Client: What is the target, and where does the antibody sit?

Consultant: It is LSm6, a U6 snRNA-associated Sm-like protein from jawed vertebrates. The site lies mostly on strands, with some loop and helix residues. Every structure and binding outcome here is a prediction, with no measurement behind it.

Client: The target sequence is MSLRKQTPSDFLKQIIGRPVVVKLNSGVDYRGVLACLDGYMNIALEQTEEYVNGQLKNKYGDAFIRGNNVLYISTQKRRL

The starting antibody Fv, numbered sequentially along each chain, is VH: QITLKESGPTLVKPTQTLTLTCTFSGFSLSTDEGTVSWIRQPPGKALEWLASIFGSDKKYYNPSLKSRLTVTKDTSKNQVVLTMTNMDPVDTATYYCARRENGSSAYWGQGTLVTVSS VL: DIQMTQSPSSLSTSVGDRVTITCRASQDVNNYLAWYQQKPGKAPKLLIYDATSLQSGVASRFSGSGSGTDFTFTISSLQPEDVATYFCQQLLIFPFTFGQGTKLEIK

The predicted pose of the binder on its target:
């Protein structure tokens, strides 16, 4: 379905500057602001927090995540 | 074949501004083409990461030196330029530029020794 | 900043021996750790990325293990050309900090 397919890179470029959740293959979540990406789907996040099993484990500043460890990336939903 | 080479002065005086140029080939710093980093090593000491610049022009600096560092790129010339203000003898080091691959610095220039002395 | 502590700071051993160098991160860095070899007067050479992955063109006697905060670099059988200083580097959190290095010598 190439006519309607949005590539992962196309999606990420549209959401640069927005809060995201990056799920790693290991099950770890990183939450932060998507700052940039490179052509290998490697990602820089800012204001980064690490979550394991829904629990905040660490707060980092700026982080660099390799794309091959990423299971998915989604926009961070608002909590009510 | 990816290569990088550092160029610039090898001797600067305290308080002067250092400008180093990294000239590279075999890749481009267009929007999607990776990252160049500056790393220094004082003689006989550990490596210290200084800054990285992405193809998108996003820049990250070592916080301990951020007020003194500026990195820019000229994509048409395949160059990255490091500027470091207010040089001091403790800044004497070999300065490297490197390209990251798989998140790690896989390709390094030969380095240039910069001596800061009166 | 994440502090990277290497052990030992120096090591002297014989050709053919197994060499083990450790690196401890002050915070969890997952598998974002690299190992470099540096010979006098030369730039560092990347040996291991992502804690365990061998860089292309690097001899199979080099290996890495560990994740999180505790990492190990191993030379299975020391060769004369392996005399160098070895560094770890974490690559998850800016600034990307290096260990202080381990100088490896042959008796």
């Amino acid at each position: 379905m190439s006519l309607r397919k949005q590539t992962p890179s196309d999606f990420l470029k549209q959401i640069i500057g927005r809060p995201v959740v990056v799920k790693l293959n290991s099950g770890v979540d990183y939450r932060g602001v998507l700052a940039c990406l490179d052509g290998y789907m490697n990602i820089a996040l800012e204001q980064t927090e690490e979550y394991v099993n829904g629990q905040l484990k660490n707060k980092y500043g700026d982080a660099f995540i390799r794309g091959n460890n990423v299971l998915y990336i989604s926009t961070q939903k608002r909590r009510l | 074949q990816i290569t990088l080479k550092e160029s610039g002065p090898t001797l600067v005086k305290p308080t002067q501004t250092l400008t180093l140029t990294c000239t590279f080939s075999g890749f481009s710093l267009s929007t999607d083409e990776g990252t160049v980093s500056w790393i220094r090593q004082p003689p006989g000491k550990a490596l210290e990461w200084l800054a990285s610049i992405f193809g998108s022009d996003k820049k990250y600096y070592n916080p301990s030196l951020k007020s003194r560092l500026t990195v820019t790129k000229d994509t048409s010339k395949n160059q990255v330029v490091l500027t470091m203000t207010n040089m001091d003898p403790v800044d004497t080091a070999t300065y490297y530029c490197a390209r990251r691959e798989n998140g790690s610095s896989a390709y390094w220039g030969q380095g240039t020794l910069v001596t800061v002395s009166s | 900043d994440i502090q990277m502590t290497q052990s030992p700071s120096s090591l002297s051993t014989s050709v053919g021996d197994r060499v083990t160098i450790t690196c401890r991160a002050s915070q969890d860095v997952n598998n974002y750790l690299a190992w470099y070899q540096q010979k006098p007067g030369k730039a560092p050479k990347l040996l291991i990325y992502d804690a365990t992955s061998l860089q292309s063109g690097v001899a199979s006697r080099f290996s890495g293990s560990g994740s999180g905060t505790d990492f190990t670099f191993t030379i299975s059988s020391l060769q004369p050309e392996d005399v160098a200083t070895y560094f770890c580097q974490q690559l998850l959190i800016f600034p990307f900090t290096f260990g202080q290095g381990t100088k490896l010598e042959i008796k």

What comes of heavy-chain G103→I with light-chain N31→Q and F94→H?

Consultant: Predicted binding is about the same, so the start remains the working design. Light-chain H94 keeps the backbone hydrogen bond to target D62 but stops packing against A63 and F64, and light-chain Q31 loses the hydrogen bond to target N69. Heavy-chain I103 only grazes the target. New packing by light-chain Y32 and Y49 may compensate.

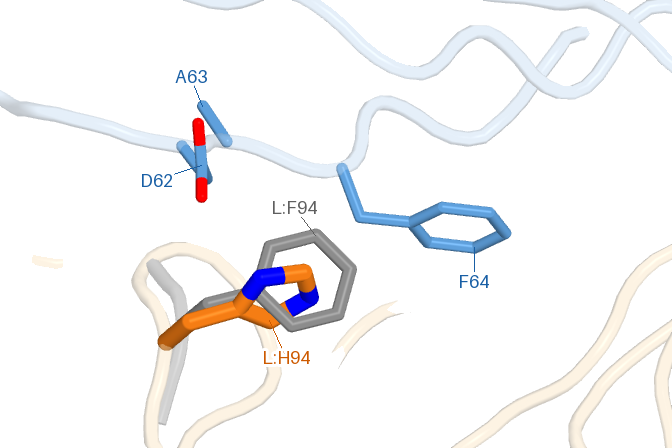
Light-chain F94→H beside target D62, A63 and F64, with the old side chain gray, the new one orange and the target blue. These views use one predicted model apiece and draw its polar contacts as dashes; the text counts only contacts that most of the models share.

Client: And heavy-chain S56→D with light-chain Y49→F?

Consultant: The modelled interaction gets weaker. Both positions only brush the target before and after, while heavy-chain Y60 stops packing against target E46. Placing a carboxylate near the target's nonpolar I16 and L37 may be costly.

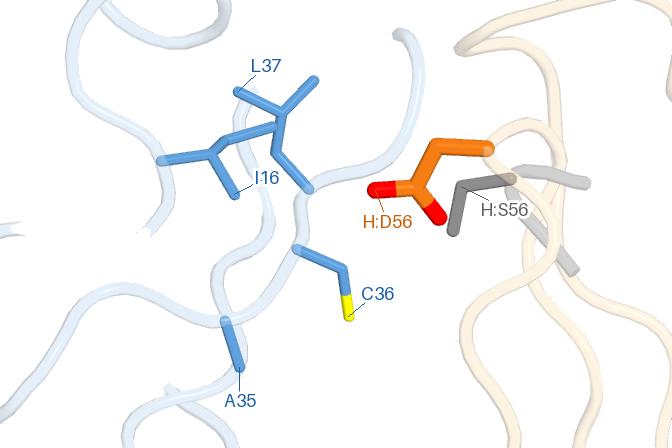
Heavy-chain S56→D near target I16, A35, C36 and L37.

Client: What about heavy-chain G34→N and K58→H?

Consultant: This pair is predicted to diminish binding. Heavy-chain H58 still rests on target C36, but trades the salt bridge with E46 for a hydrogen bond to the A35 backbone. Heavy-chain Y60 also lets go of that glutamate, and heavy-chain N34 makes no lasting contact. Depriving the acid of both partners is a plausible cause.

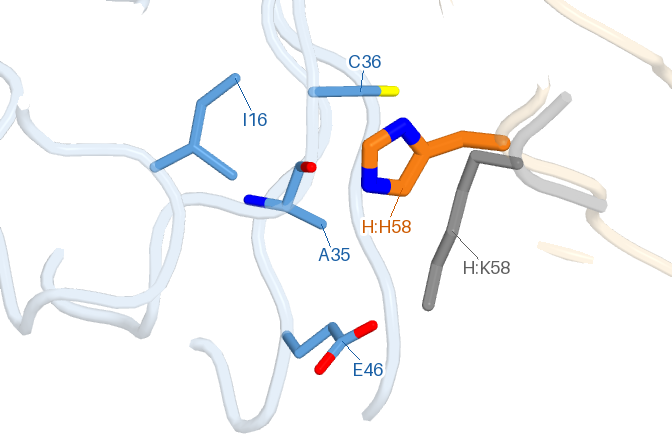
Heavy-chain K58→H with target A35, C36 and E46.

Client: How does the mutant with heavy-chain F54→N and light-chain Q27→S and F94→T fare?

Consultant: Its computed interaction is weaker. Two aromatic rings leave target F64, the pose shifts, and heavy-chain D32 loses its links to target K13 and G39. Light-chain S27 and T94 form hydrogen bonds to target N58 and the F64 backbone respectively, apparently too little to replace the lost contacts.

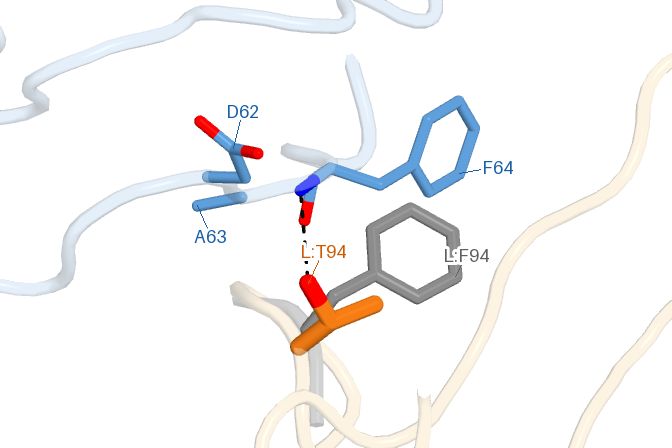
Light-chain F94→T by target D62, A63 and F64, with the old binder overlaid on the new pose.

Client: What do light-chain Y32→F and F96→S do?

Consultant: They are predicted to boost binding, and both enter the working design. Without its hydroxyl, light-chain F32 gives up a hydrogen bond to target N69 but lies against L24 and N69 as well as I65 and R66. Light-chain S96 loses the contact with target F64. Broader nonpolar packing may outweigh that loss, though neither mutation appears alone.

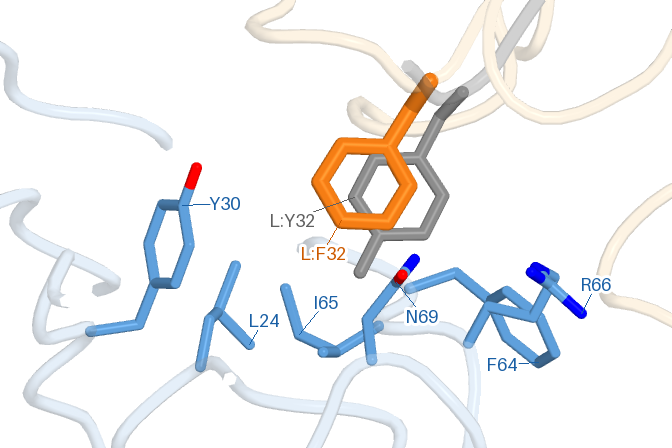
Light-chain Y32→F among target L24, I65, R66 and N69.

Client: And heavy-chain D32→G and R100→V with light-chain L91→P?

Consultant: Modelled binding weakens. Heavy-chain G32 preserves the backbone hydrogen bond with target G39 but has no charge to pair with K13, which may explain the drop. The other two positions meet target F64 much as before.

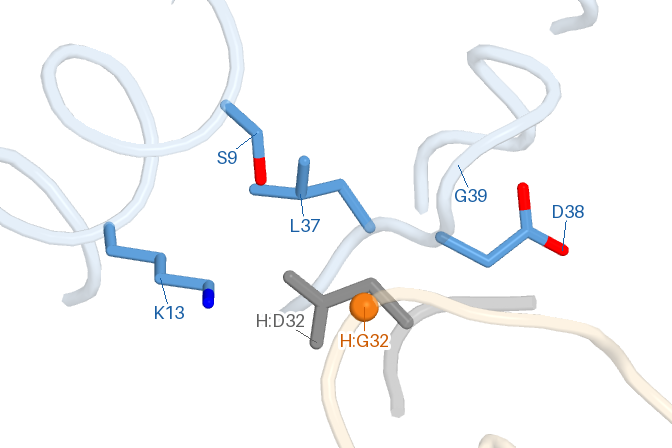
Heavy-chain D32→G near target K13, D38 and G39.

Client: What about heavy-chain D32→T and R99→L?

Consultant: These are expected to diminish binding too. Threonine keeps neither the salt bridge to target K13 nor the backbone bond to G39, and leucine loses a faint contact with target Y40. Removing the aspartate is again a likely contributor.

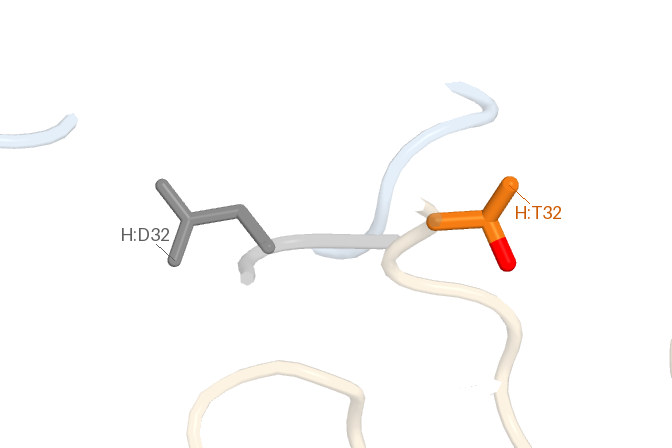
Heavy-chain D32→T, with the old binder overlaid on the new pose.

Client: How about heavy-chain F54→Y with light-chain N30→Y?

Consultant: The modelled interaction gets far weaker, and no reliable complex emerges. In the working design, heavy-chain F54 nestles against target C36, A44 and F64, while light-chain N30 skims target V28, Y30 and E50. A hydroxyl may suit the first patch poorly, or a ring may crowd the second.

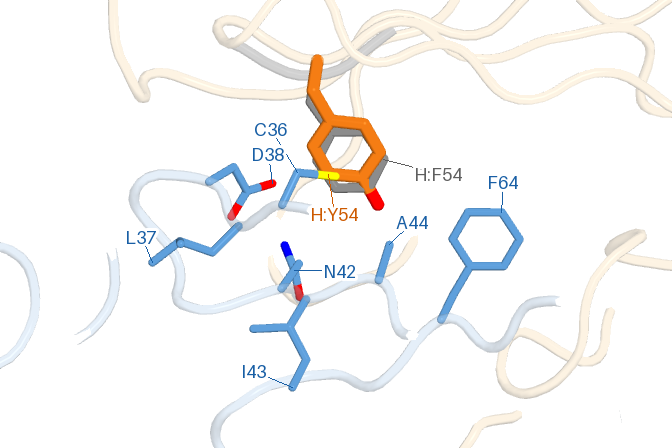
Heavy-chain F54→Y with target C36, A44 and F64.

Client: What happens with light-chain Y49→F and D50→E?

Consultant: The pair is predicted to diminish binding. Both positions still lie against target R66, and glutamate retains the salt bridge, so the contacts do not explain the result.

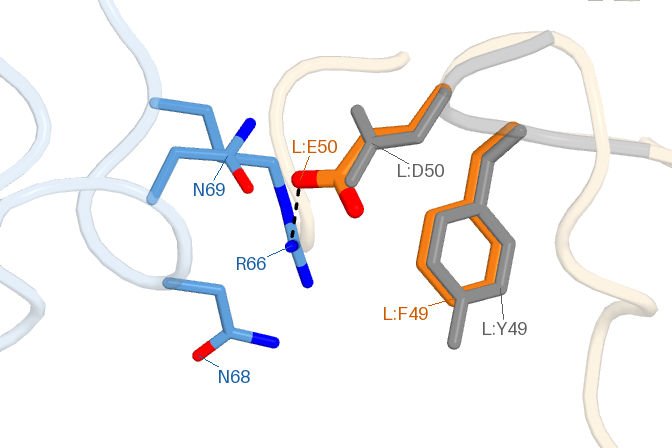
Light-chain D50→E and Y49→F beside target R66, N68 and N69.

Client: And heavy-chain D32→Q, E33→T and K58→Y?

Consultant: Predicted binding falls steeply. The old residues provide salt bridges to target K13 and E46 and a glancing contact with Y40. Neutral replacements cannot supply those charge pairs, a possible cause, but the mutant's placement is too uncertain to show new contacts.

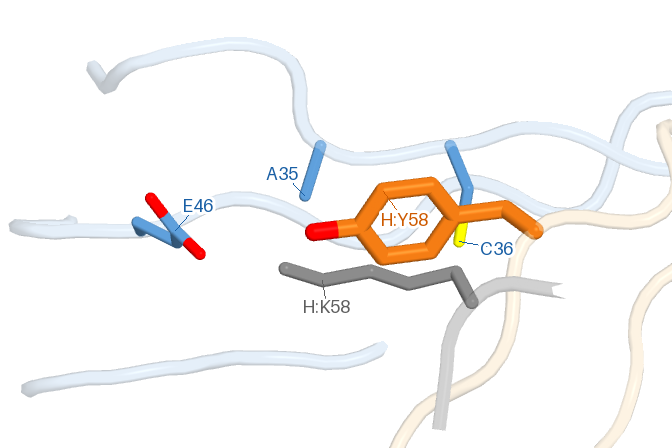
Heavy-chain K58→Y with target A35, C36 and E46.

Client: What of heavy-chain E33→K and T35→K with light-chain Q27→W?

Consultant: The computed interaction is much weaker, with no dependable pose. The original residues only skirt the target, near Y40, D38, and K59 and Y60 respectively. Added bulk or positive charge could be responsible, but such slight contacts do not settle it.

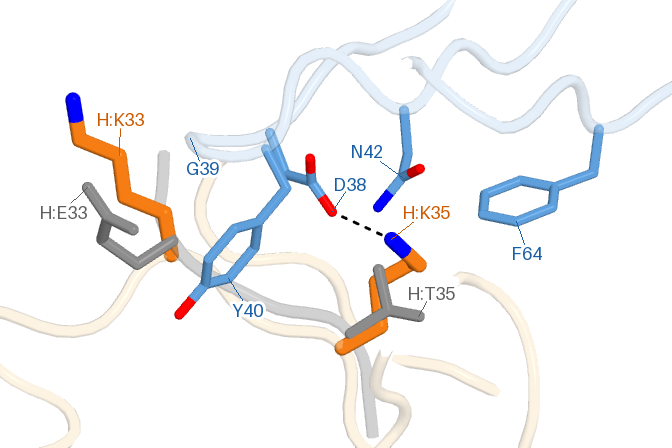
Heavy-chain E33→K and T35→K near target D38, Y40 and N42.

Client: How do heavy-chain Y60→H and G103→D with light-chain F94→N compare?

Consultant: They are predicted to diminish binding greatly, leaving the pose unresolved. Heavy-chain Y60 normally hydrogen-bonds to target E46 and covers A44 and D62, while light-chain F94 spans target D62 to F64. Smaller polar replacements may uncover that surface, and aspartate may fit poorly where glycine approaches target F64 and R66.

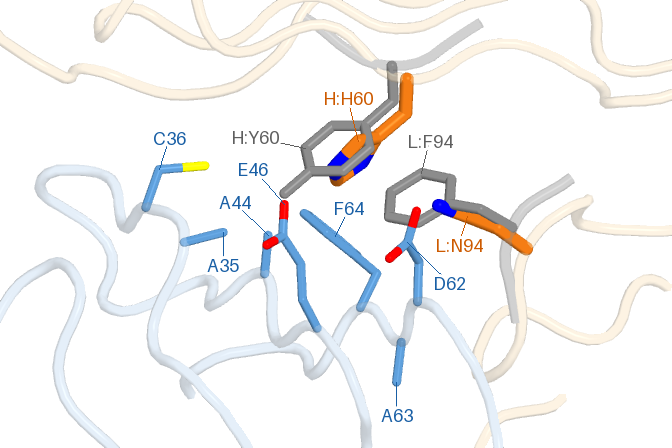
Heavy-chain Y60→H and light-chain F94→N with target A44, E46, D62 and F64.

Client: And heavy-chain R99→K and R100→S with light-chain L92→S?

Consultant: Here too the modelled interaction is far weaker, without a trustworthy structure. Beforehand, heavy-chain R99 grazes target Y40, heavy-chain R100 leans on target F64, and light-chain L92 touches target Y60 while pairing backbones with F64. The two serines may be too small and polar to maintain that packing.

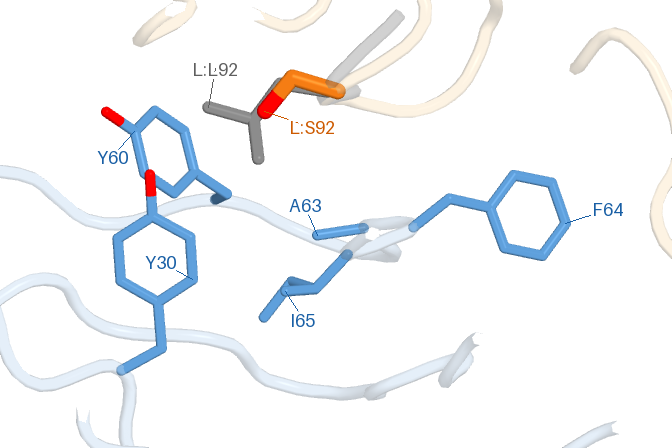
Light-chain L92→S among target Y30, Y60 and F64.

Client: What about heavy-chain T35→V and R100→I with light-chain I93→A?

Consultant: The modelled interaction gets stronger, and all three join the working design. Heavy-chain V35 packs against target N42, whereas threonine only brushes D38. Heavy-chain I100 keeps contact with target F64, as light-chain A93 does with target Y60. Nearby, heavy-chain G34 and light-chain Q27 gain hydrogen bonds to target D38 and K59, and light-chain I2 reaches target Y60. Compact nonpolar side chains may let the loops settle closer, though the credit cannot be divided.

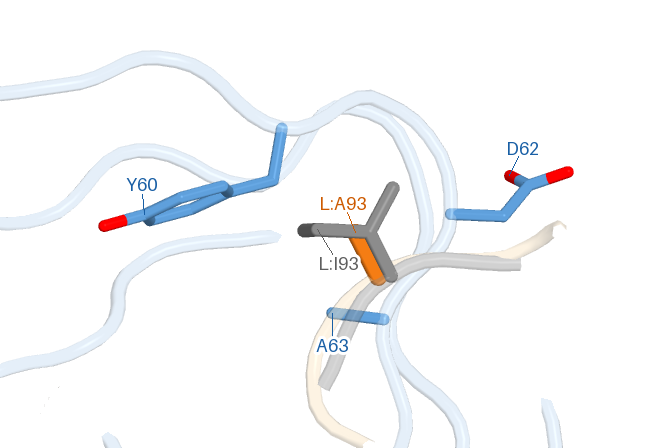
Light-chain I93→A beside target Y60, D62 and A63.

Client: And heavy-chain E101→G with light-chain S96→F?

Consultant: Together they are predicted to boost binding, and both are kept. Neither old residue holds a steady contact. Now the heavy-chain G101 backbone hydrogen-bonds to target N42, perhaps helped by glycine's flexibility, and the restored light-chain F96 meets target F64. Heavy-chain N102 gains packing against target Y40, although light-chain N31 loses its hydrogen bond to target N69.

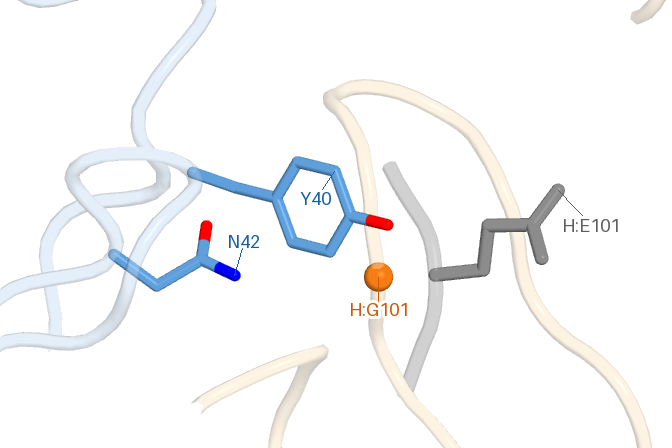
Heavy-chain E101→G near target Y40 and N42.

Client: Which design ranks best overall?

Consultant: This last one, with far stronger predicted binding than the start. It carries heavy-chain T35→V, R100→I and E101→G, and light-chain Y32→F and I93→A. Its sequence is VH: QITLKESGPTLVKPTQTLTLTCTFSGFSLSTDEGVVSWIRQPPGKALEWLASIFGSDKKYYNPSLKSRLTVTKDTSKNQVVLTMTNMDPVDTATYYCARIGNGSSAYWGQGTLVTVSS VL: DIQMTQSPSSLSTSVGDRVTITCRASQDVNNFLAWYQQKPGKAPKLLIYDATSLQSGVASRFSGSGSGTDFTFTISSLQPEDVATYFCQQLLAFPFTFGQGTKLEIK

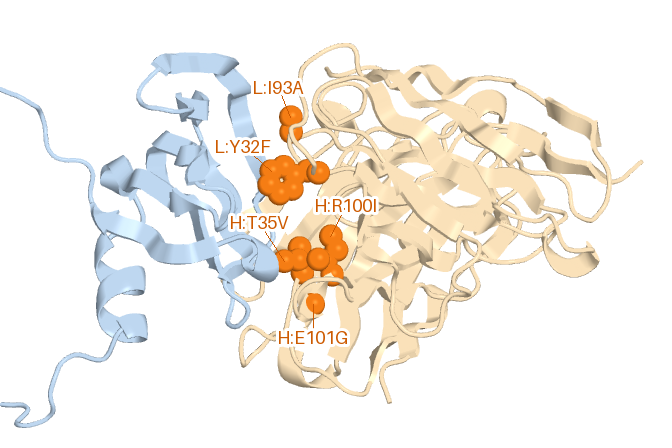
The final complex, with the target pale blue, the binder pale orange and side chains that differ from the start as orange spheres.

Client: So what does this target want from a binder?

Consultant: The predictions favor nonpolar cover around target F64, from heavy-chain V35, F54 and I100 and light-chain F94 and F96, plus light-chain F32 against target L24. Backbone hydrogen bonds accompany this: light-chain L92 and F94 to target F64 and D62, and heavy-chain D32 and G101 to target G39 and N42.

Around that core, they favor heavy-chain K58 and Y60 as partners for target E46, and light-chain D50 opposite target R66. They also favor keeping heavy-chain D32, although its salt bridge to target K13 is not among the final contacts.

They argue against removing those charged residues, swapping several packing residues for small polar ones, or adding bulk at heavy-chain 35 and light-chain 27 and 30. Because every mutant combines mutations, these preferences for single positions remain inferences.